# Side-chain substitutions in a minibinder against a phytoplasma DUF2963 protein

The target, a DUF2963 domain-containing protein from Candidatus Phytoplasma solani, is represented by this sequence, which may be one domain of it: MQKAKEYQTTYYQPDGTTVDYITEFDPSTRKIVKATIFQQDGTTVDSISDFDPSTGEPVKTTTYQDDGTTVDFISDFDPSTGELVKTTFYQSDGTIFDIINF

The starting design is a 75-residue minibinder: MFAQLARLLRRLRAGGEPDTEEVRRFLVAVIHSAPFSSAGRELRQEVKDMIRNGEAPELSLSELEELFERVRRMQ

A model of the two together, with the target as the first chain:
Amino acid sequence: MQKAKEYQTTYYQPDGTTVDYITEFDPSTRKIVKATIFQQDGTTVDSISDFDPSTGEPVKTTTYQDDGTTVDFISDFDPSTGELVKTTFYQSDGTIFDIINF
Amino acid sequence: MFAQLARLLRRLRAGGEPDTEEVRRFLVAVIHSAPFSSAGRELRQEVKDMIRNGEAPELSLSELEELFERVRRMQ
Repeated sequence: MQKAKEYQTTYYQPDGTTVDYITEFDPSTRKIVKATIFQQDGTTVDSISDFDPSTGEPVKTTTYQDDGTTVDFISDFDPSTGELVKTTFYQSDGTIFDIINF
Repeated sequence: MFAQLARLLRRLRAGGEPDTEEVRRFLVAVIHSAPFSSAGRELRQEVKDMIRNGEAPELSLSELEELFERVRRMQ
């Protein structure tokens, strides 16, 4: 289920009341600039994606651990193609665990 | 994103021996190809767990193809 605000849209899980994700749009281009995806509870963040406001292509996604605050991994994208370029995995203490180049 | 996922699967099919790094690339691409939906959320969580638990070296090509098909059906 989708509820639109001028530059933001909220999508709901199948129950119709628990937030699934929220998208935000650039007012001049009308392209997506941010998506916040929630965990099943509808309040704890799962991931945040940033998009290029001129093209609407993905730039970066930050994915969190179950607590919604500790970074699990970050993926970087090529804004001209929308394709993955690099993903960095972190340990709980914030140190880098692994880097995957695509 | 789906195009990149398909290219990664083709590289895995062409390889003679499993390359754990290529499997990890494929798994990350699955996460980012899954749609914003309940089915997509479930798939993303399953794959995140596979990566975190070090399961990438244990996945067969058949299992990777099944993940690809699950994403394809969601498109």

The site lies mostly on the target's β-strands. Target residues F73, F77, L84, F89, I100 and F102 offer a hydrophobic surface, accompanied by the acidic D20, D46, E83 and D98. Helix 2 of the binder lies against the hydrophobic residues, while helix 1 meets the target around E83 and L84. The loop after helix 2 reaches target Y21 and I37, and helix 3 pairs basic side chains with target D20 and D46.

All structures and effects on binding described here are model predictions, untested by experiment. Each trial compares one binder substitution with the baseline, the best design so far, and only advantageous substitutions are carried forward.

(1) V28Y is predicted to be tolerated, with no clear gain or loss. In helix 2, the valine rests against target L84, T87, F89 and F102. Tyrosine keeps F89 but trades the others for target F73 and I100, while binder L8, K48 and I51 lose some packing. The ring's new contacts may roughly compensate for those it displaces.

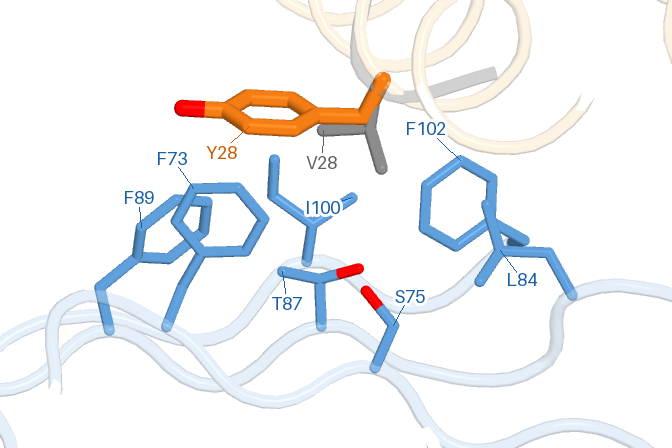
V28Y is shown with the old side chain in gray, the new one in orange, and target residues including F73, L84, F89 and I100 in blue. Here and below, any dashes link polar atoms that lie close in one sampled model; the discussion ignores those that don't recur across predictions.

(2) S37V is also predicted to be tolerated. This loop serine only grazes target D20, and valine finds no lasting partner. Contacts elsewhere are both gained and lost, with little apparent net effect.

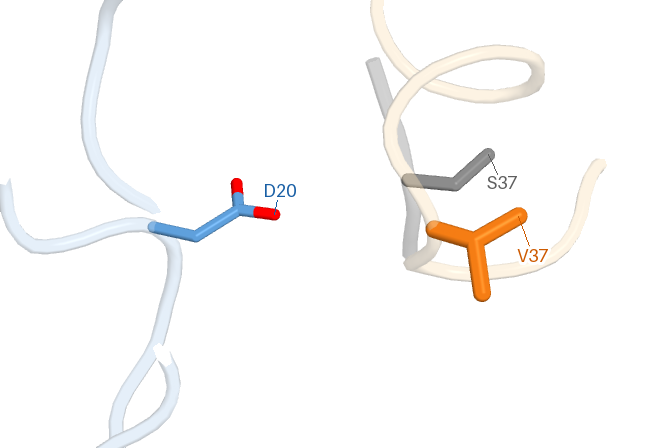
S37V is shown with target D20.

(3) Q4K is predicted to be damaging. The helix 1 glutamine lies against target E83 and L84 and hydrogen-bonds to the L84 backbone. Lysine merely brushes E83, and contacts from binder L8 to target F102 and binder R25 to target I100 disappear. A complementary charge seems a poor replacement for a well-placed amide.

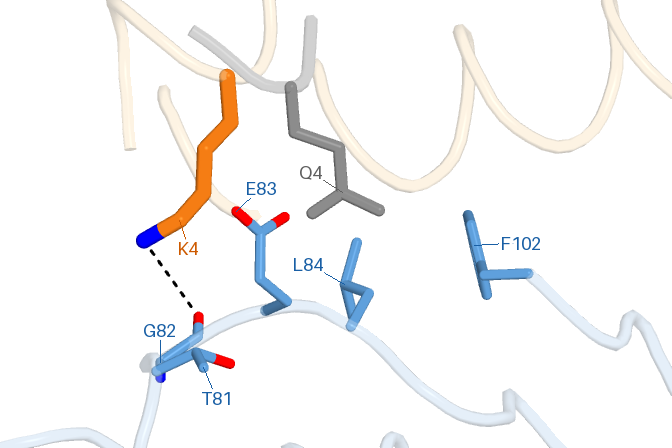
Q4K is shown with target G82, E83 and L84.

(4) For R25M, the prediction is a tolerated change. The helix 2 arginine sits against target I100 and F102 and hydrogen-bonds to the backbone of target N101. Methionine gives up the bond but preserves the packing, which suggests that a long, flexible side chain can suffice here.

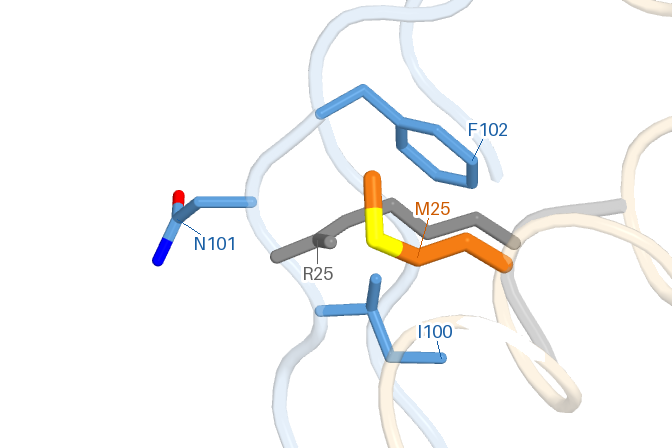
R25M appears beside target I100, N101 and F102.

(5) A29W has a damaging predicted effect. Alanine, in helix 2, scarcely reaches target L84, whereas tryptophan presses against target E83, L84 and F102. However, binder M1 and Q4 lose their hold on L84, including the hydrogen bond from Q4. The bulky ring probably gains its contacts by crowding out its neighbours.

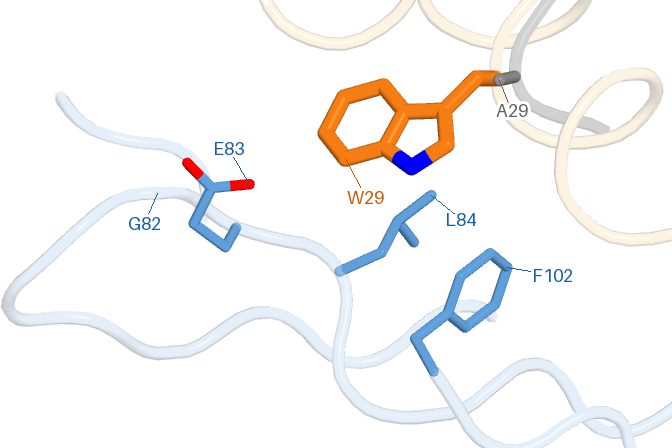
A29W is drawn with target E83, L84 and F102.

(6) H32N is predicted to be damaging. From helix 2, histidine fits against target T61, S75, F77 and L84 and hydrogen-bonds to S75. The smaller asparagine retains only F77, and binder V28 loses touch with target L84. Although polar, asparagine appears too short to fill this space or reach the serine.

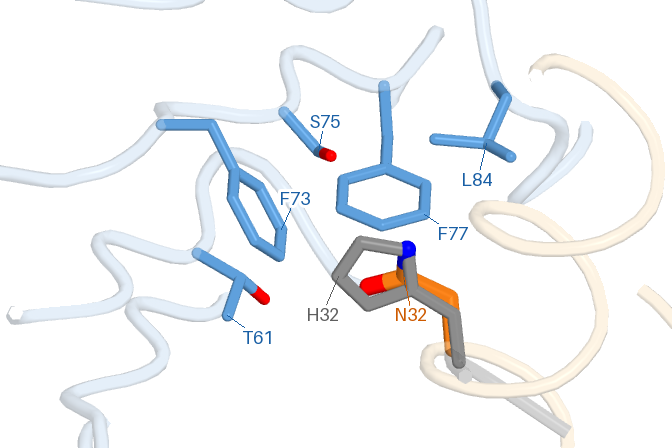
H32N is shown among target T61, S75, F77 and L84.

(7) R24H is predicted to be tolerated, leaving the design level with the baseline. The helix 2 arginine forms a salt bridge with target D98 and leans on target I100, while histidine keeps only a marginal contact with I100. The salt bridge therefore seems dispensable, as ion pairs that compete with water often are.

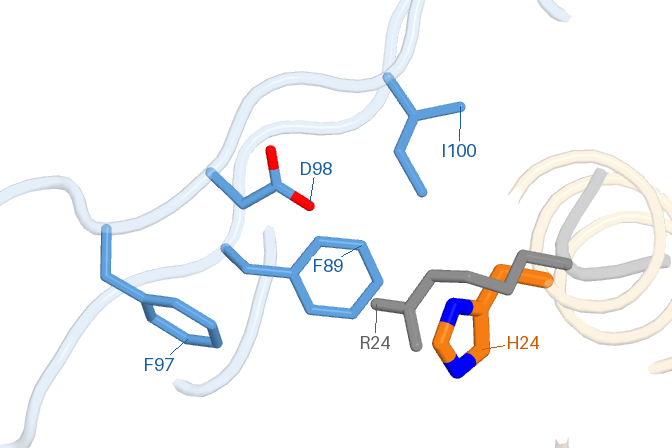
R24H appears with target F89, D98 and I100.

(8) With R25L, the predicted effect is damaging. Leucine keeps the packing against target I100 and F102 and loses the hydrogen bond to target N101. The tolerated methionine does the same, so the contacts do not explain the difference. Leucine's shorter, branched shape may fit less well.

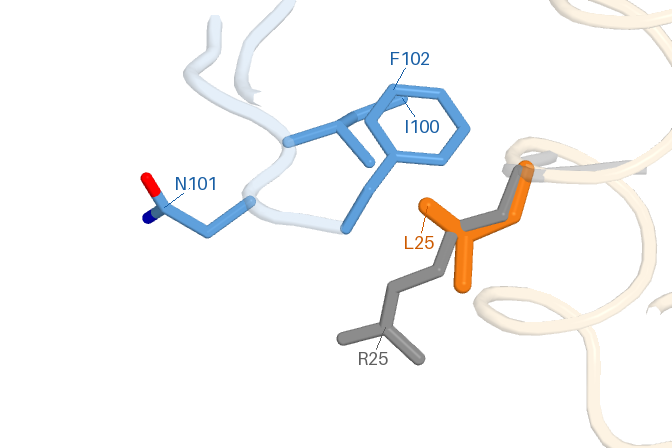
R25L is drawn beside target I100, N101 and F102.

(9) Q4N is predicted to be damaging. Asparagine preserves the amide but is one methylene shorter, and it loses both the backbone hydrogen bond to target L84 and close packing with E83 and L84. Binder L8 again parts from target F102. Together with Q4K, this suggests that the position needs both glutamine's chemistry and its reach.

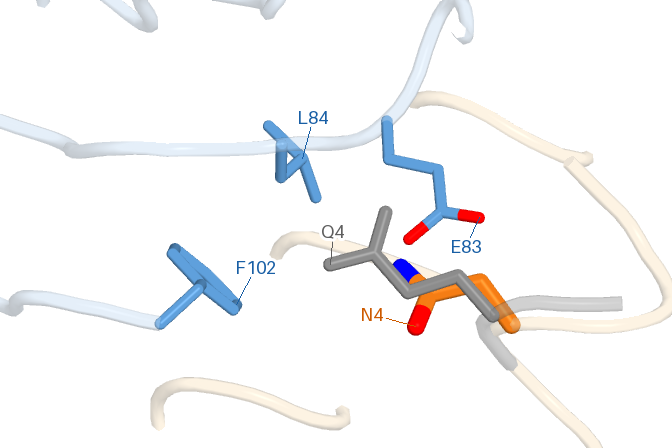
Q4N is shown with target E83, L84 and F102.

(10) I51Q is a tolerated substitution in the predictions. The helix 3 isoleucine touches target F89, whereas glutamine makes no persistent contact. This hydrophobic contact appears to contribute little, perhaps because binder V28 also covers F89.

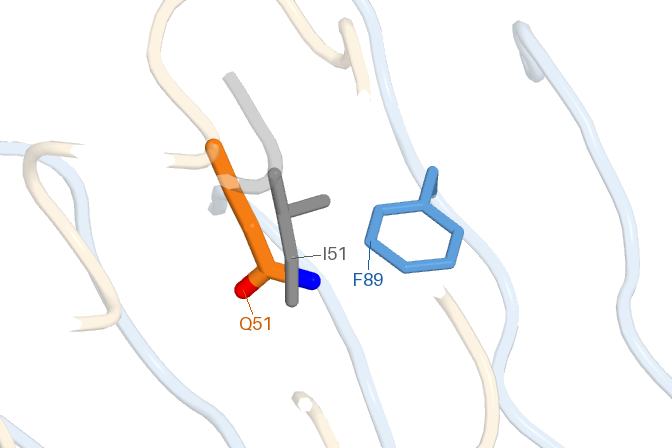
I51Q appears with target F89.

(11) F36E is predicted to be tolerated. The loop phenylalanine lies over target Y21, A35 and I37. Glutamate keeps only I37 and brings a negative charge close to target D20 and D46. Both changes would ordinarily be unfavourable, and the contacts do not explain why the design holds level.

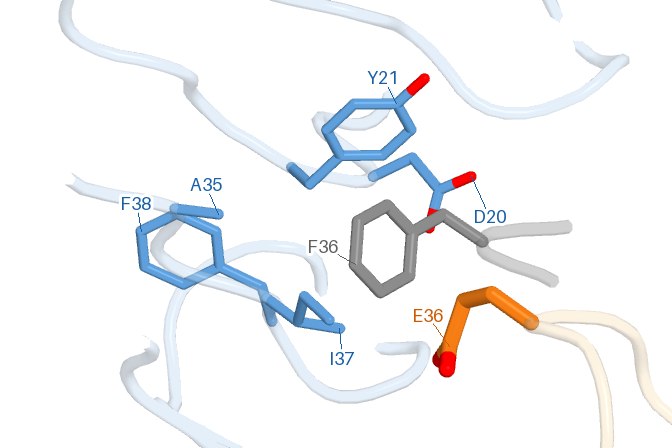
F36E is shown with target D20, Y21, A35 and I37.

(12) H32M is likewise predicted to be tolerated. Methionine loses the hydrogen bond to target S75 but maintains packing with T61, S75, F77 and L84 and adds target F73. Binder R41 and K48 also gain contacts, while binder V28 loses target L84. The contrast with asparagine suggests that filling this space matters more than the hydrogen bond.

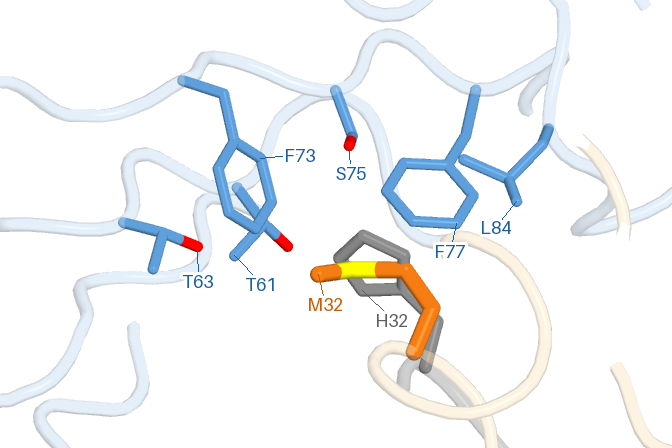
H32M is drawn among target T61, F73, S75, F77 and L84.

(13) M1A is predicted to be advantageous and enters the baseline. The N-terminal methionine rests on target L84, whereas alanine has no stable target contact. Elsewhere, the backbone of binder S38 gains a hydrogen bond to target D20 and binder R41 reaches target Q40, although binder K48 leaves target T63. The benefit may be indirect, with a smaller terminus allowing the binder to settle differently.

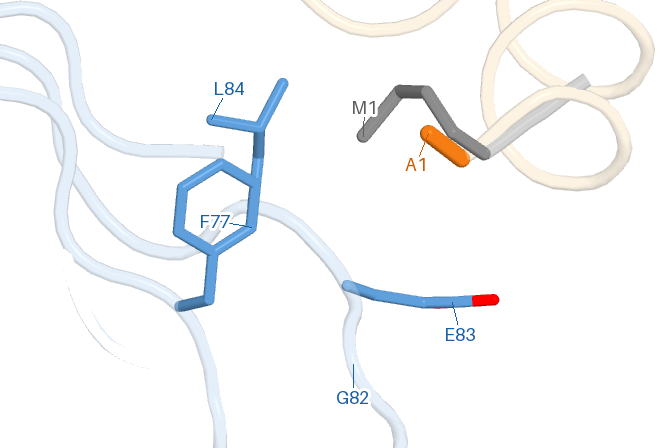
M1A is shown with target F77, E83 and L84.

(14) I31A is predicted to be severely damaging. The helix 2 isoleucine lies against target F73, which alanine cannot reach. Binder S38 also loses its hydrogen bonding to target D20, and binder R41 leaves target Q40, despite gains at binder K48. So large an effect suggests that isoleucine helps position the binder as well as covering the aromatic ring.

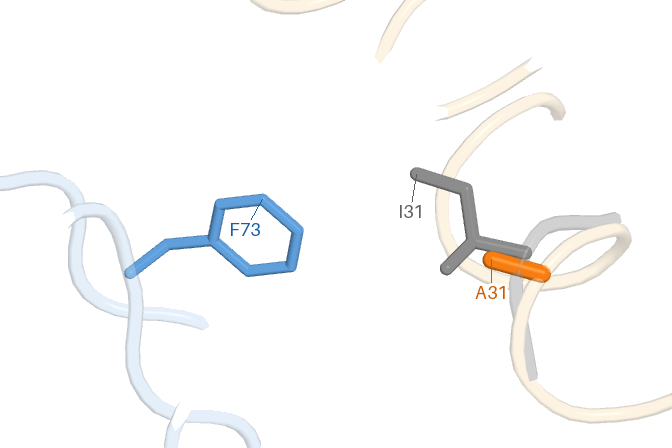
I31A appears beside target F73.

(15) For R25K, the prediction is damaging. Lysine conserves the charge and lies against target I100 and F102, but it lacks arginine's hydrogen bond to the target N101 backbone. A bond from binder S38 to target D20 is also lost. Positive charge thus seems insufficient, although the tolerance of methionine on the earlier baseline argues against blaming the N101 bond alone.

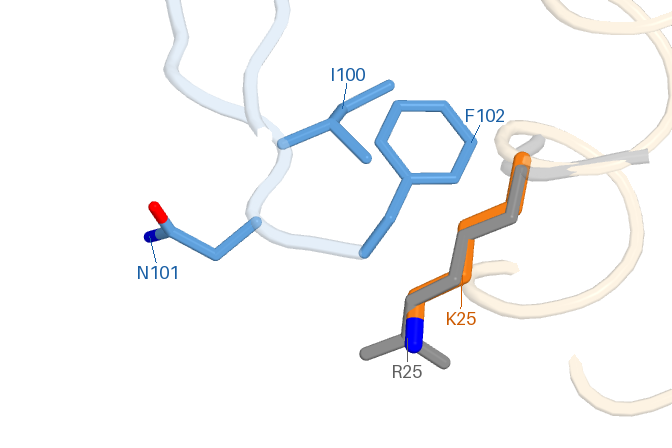
R25K is shown with target I100, N101 and F102.

(16) R44E is predicted to be damaging. The helix 3 arginine only skirts target I37 and D46, but glutamate places a like charge near D46. Binder F36 loses target F51, and binder S38 no longer bonds to target D20. Repulsion plausibly unsettles this part of the interface, so even a residue with little direct contact may matter through its charge.

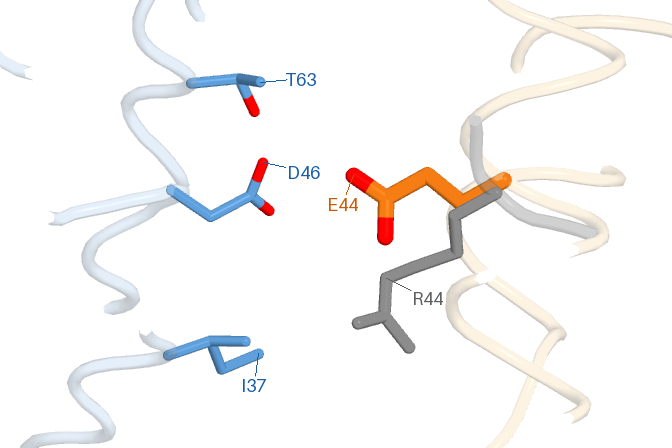
R44E is drawn with target I37, D46 and T63.

(17) A29V has a damaging predicted effect. Valine exchanges alanine's faint contact with target L84 for packing against target F102. Meanwhile, hydrogen bonds from binder R25 to target N101 and from the binder S38 backbone to target D20 disappear. As with tryptophan, added bulk here seems to disturb other interactions.

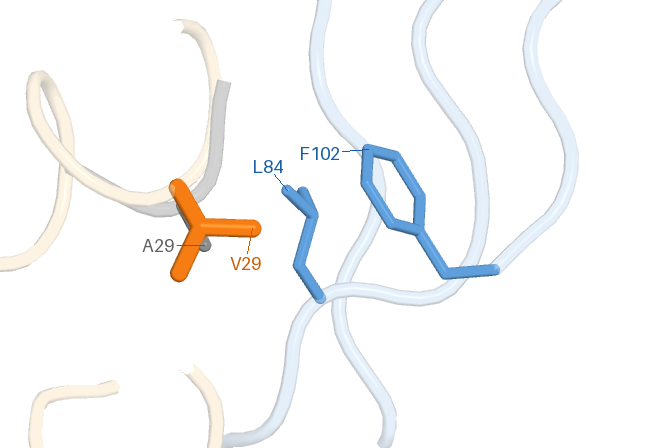
A29V appears with target L84 and F102.

(18) V28I is predicted to be advantageous and is carried forward. Isoleucine meets the same target residues as valine: L84, T87, F89 and F102. Its extra carbon probably fills this largely hydrophobic patch more snugly, without the rearrangement seen with tyrosine.

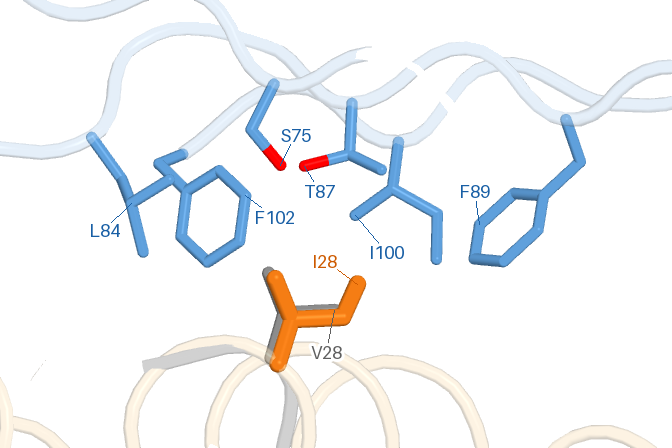
V28I is shown among target L84, T87, F89 and F102.

The best design overall combines M1A and V28I: AFAQLARLLRRLRAGGEPDTEEVRRFLIAVIHSAPFSSAGRELRQEVKDMIRNGEAPELSLSELEELFERVRRMQ

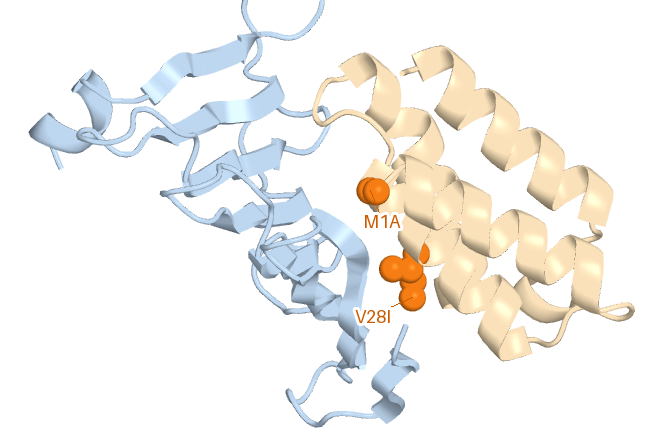
The final complex is shown with the target in pale blue, the binder in pale orange, and the side chains changed by M1A and V28I as orange spheres.

This design is predicted to be far better than the starting one, and its interface is modelled with confidence. The predictions favor a binder that fits helix 2 closely to the target's hydrophobic surface. They prefer isoleucine at binder position 28, a space-filling histidine or methionine at 32, and arginine or methionine over leucine or lysine at 25. Binder I31 is worth keeping, given the large predicted cost of alanine, even though it is not among the final design's direct contacts. Glutamine at binder position 4 suits the backbone of target L84, and alanine is favored at positions 1 and 29.

Around this core, binder R7, R24, R41, K48 and R52 pair with target E83, D98, D20, D46 and D66, respectively. Not every contact appears essential, since binder positions 24, 36, 37 and 51 each accept the substitution tried. The changes to avoid, according to the predictions, are truncating binder I31, enlarging A29, shrinking H32 to asparagine, replacing Q4 with lysine or asparagine, and placing a negative charge at binder position 44, beside target D46.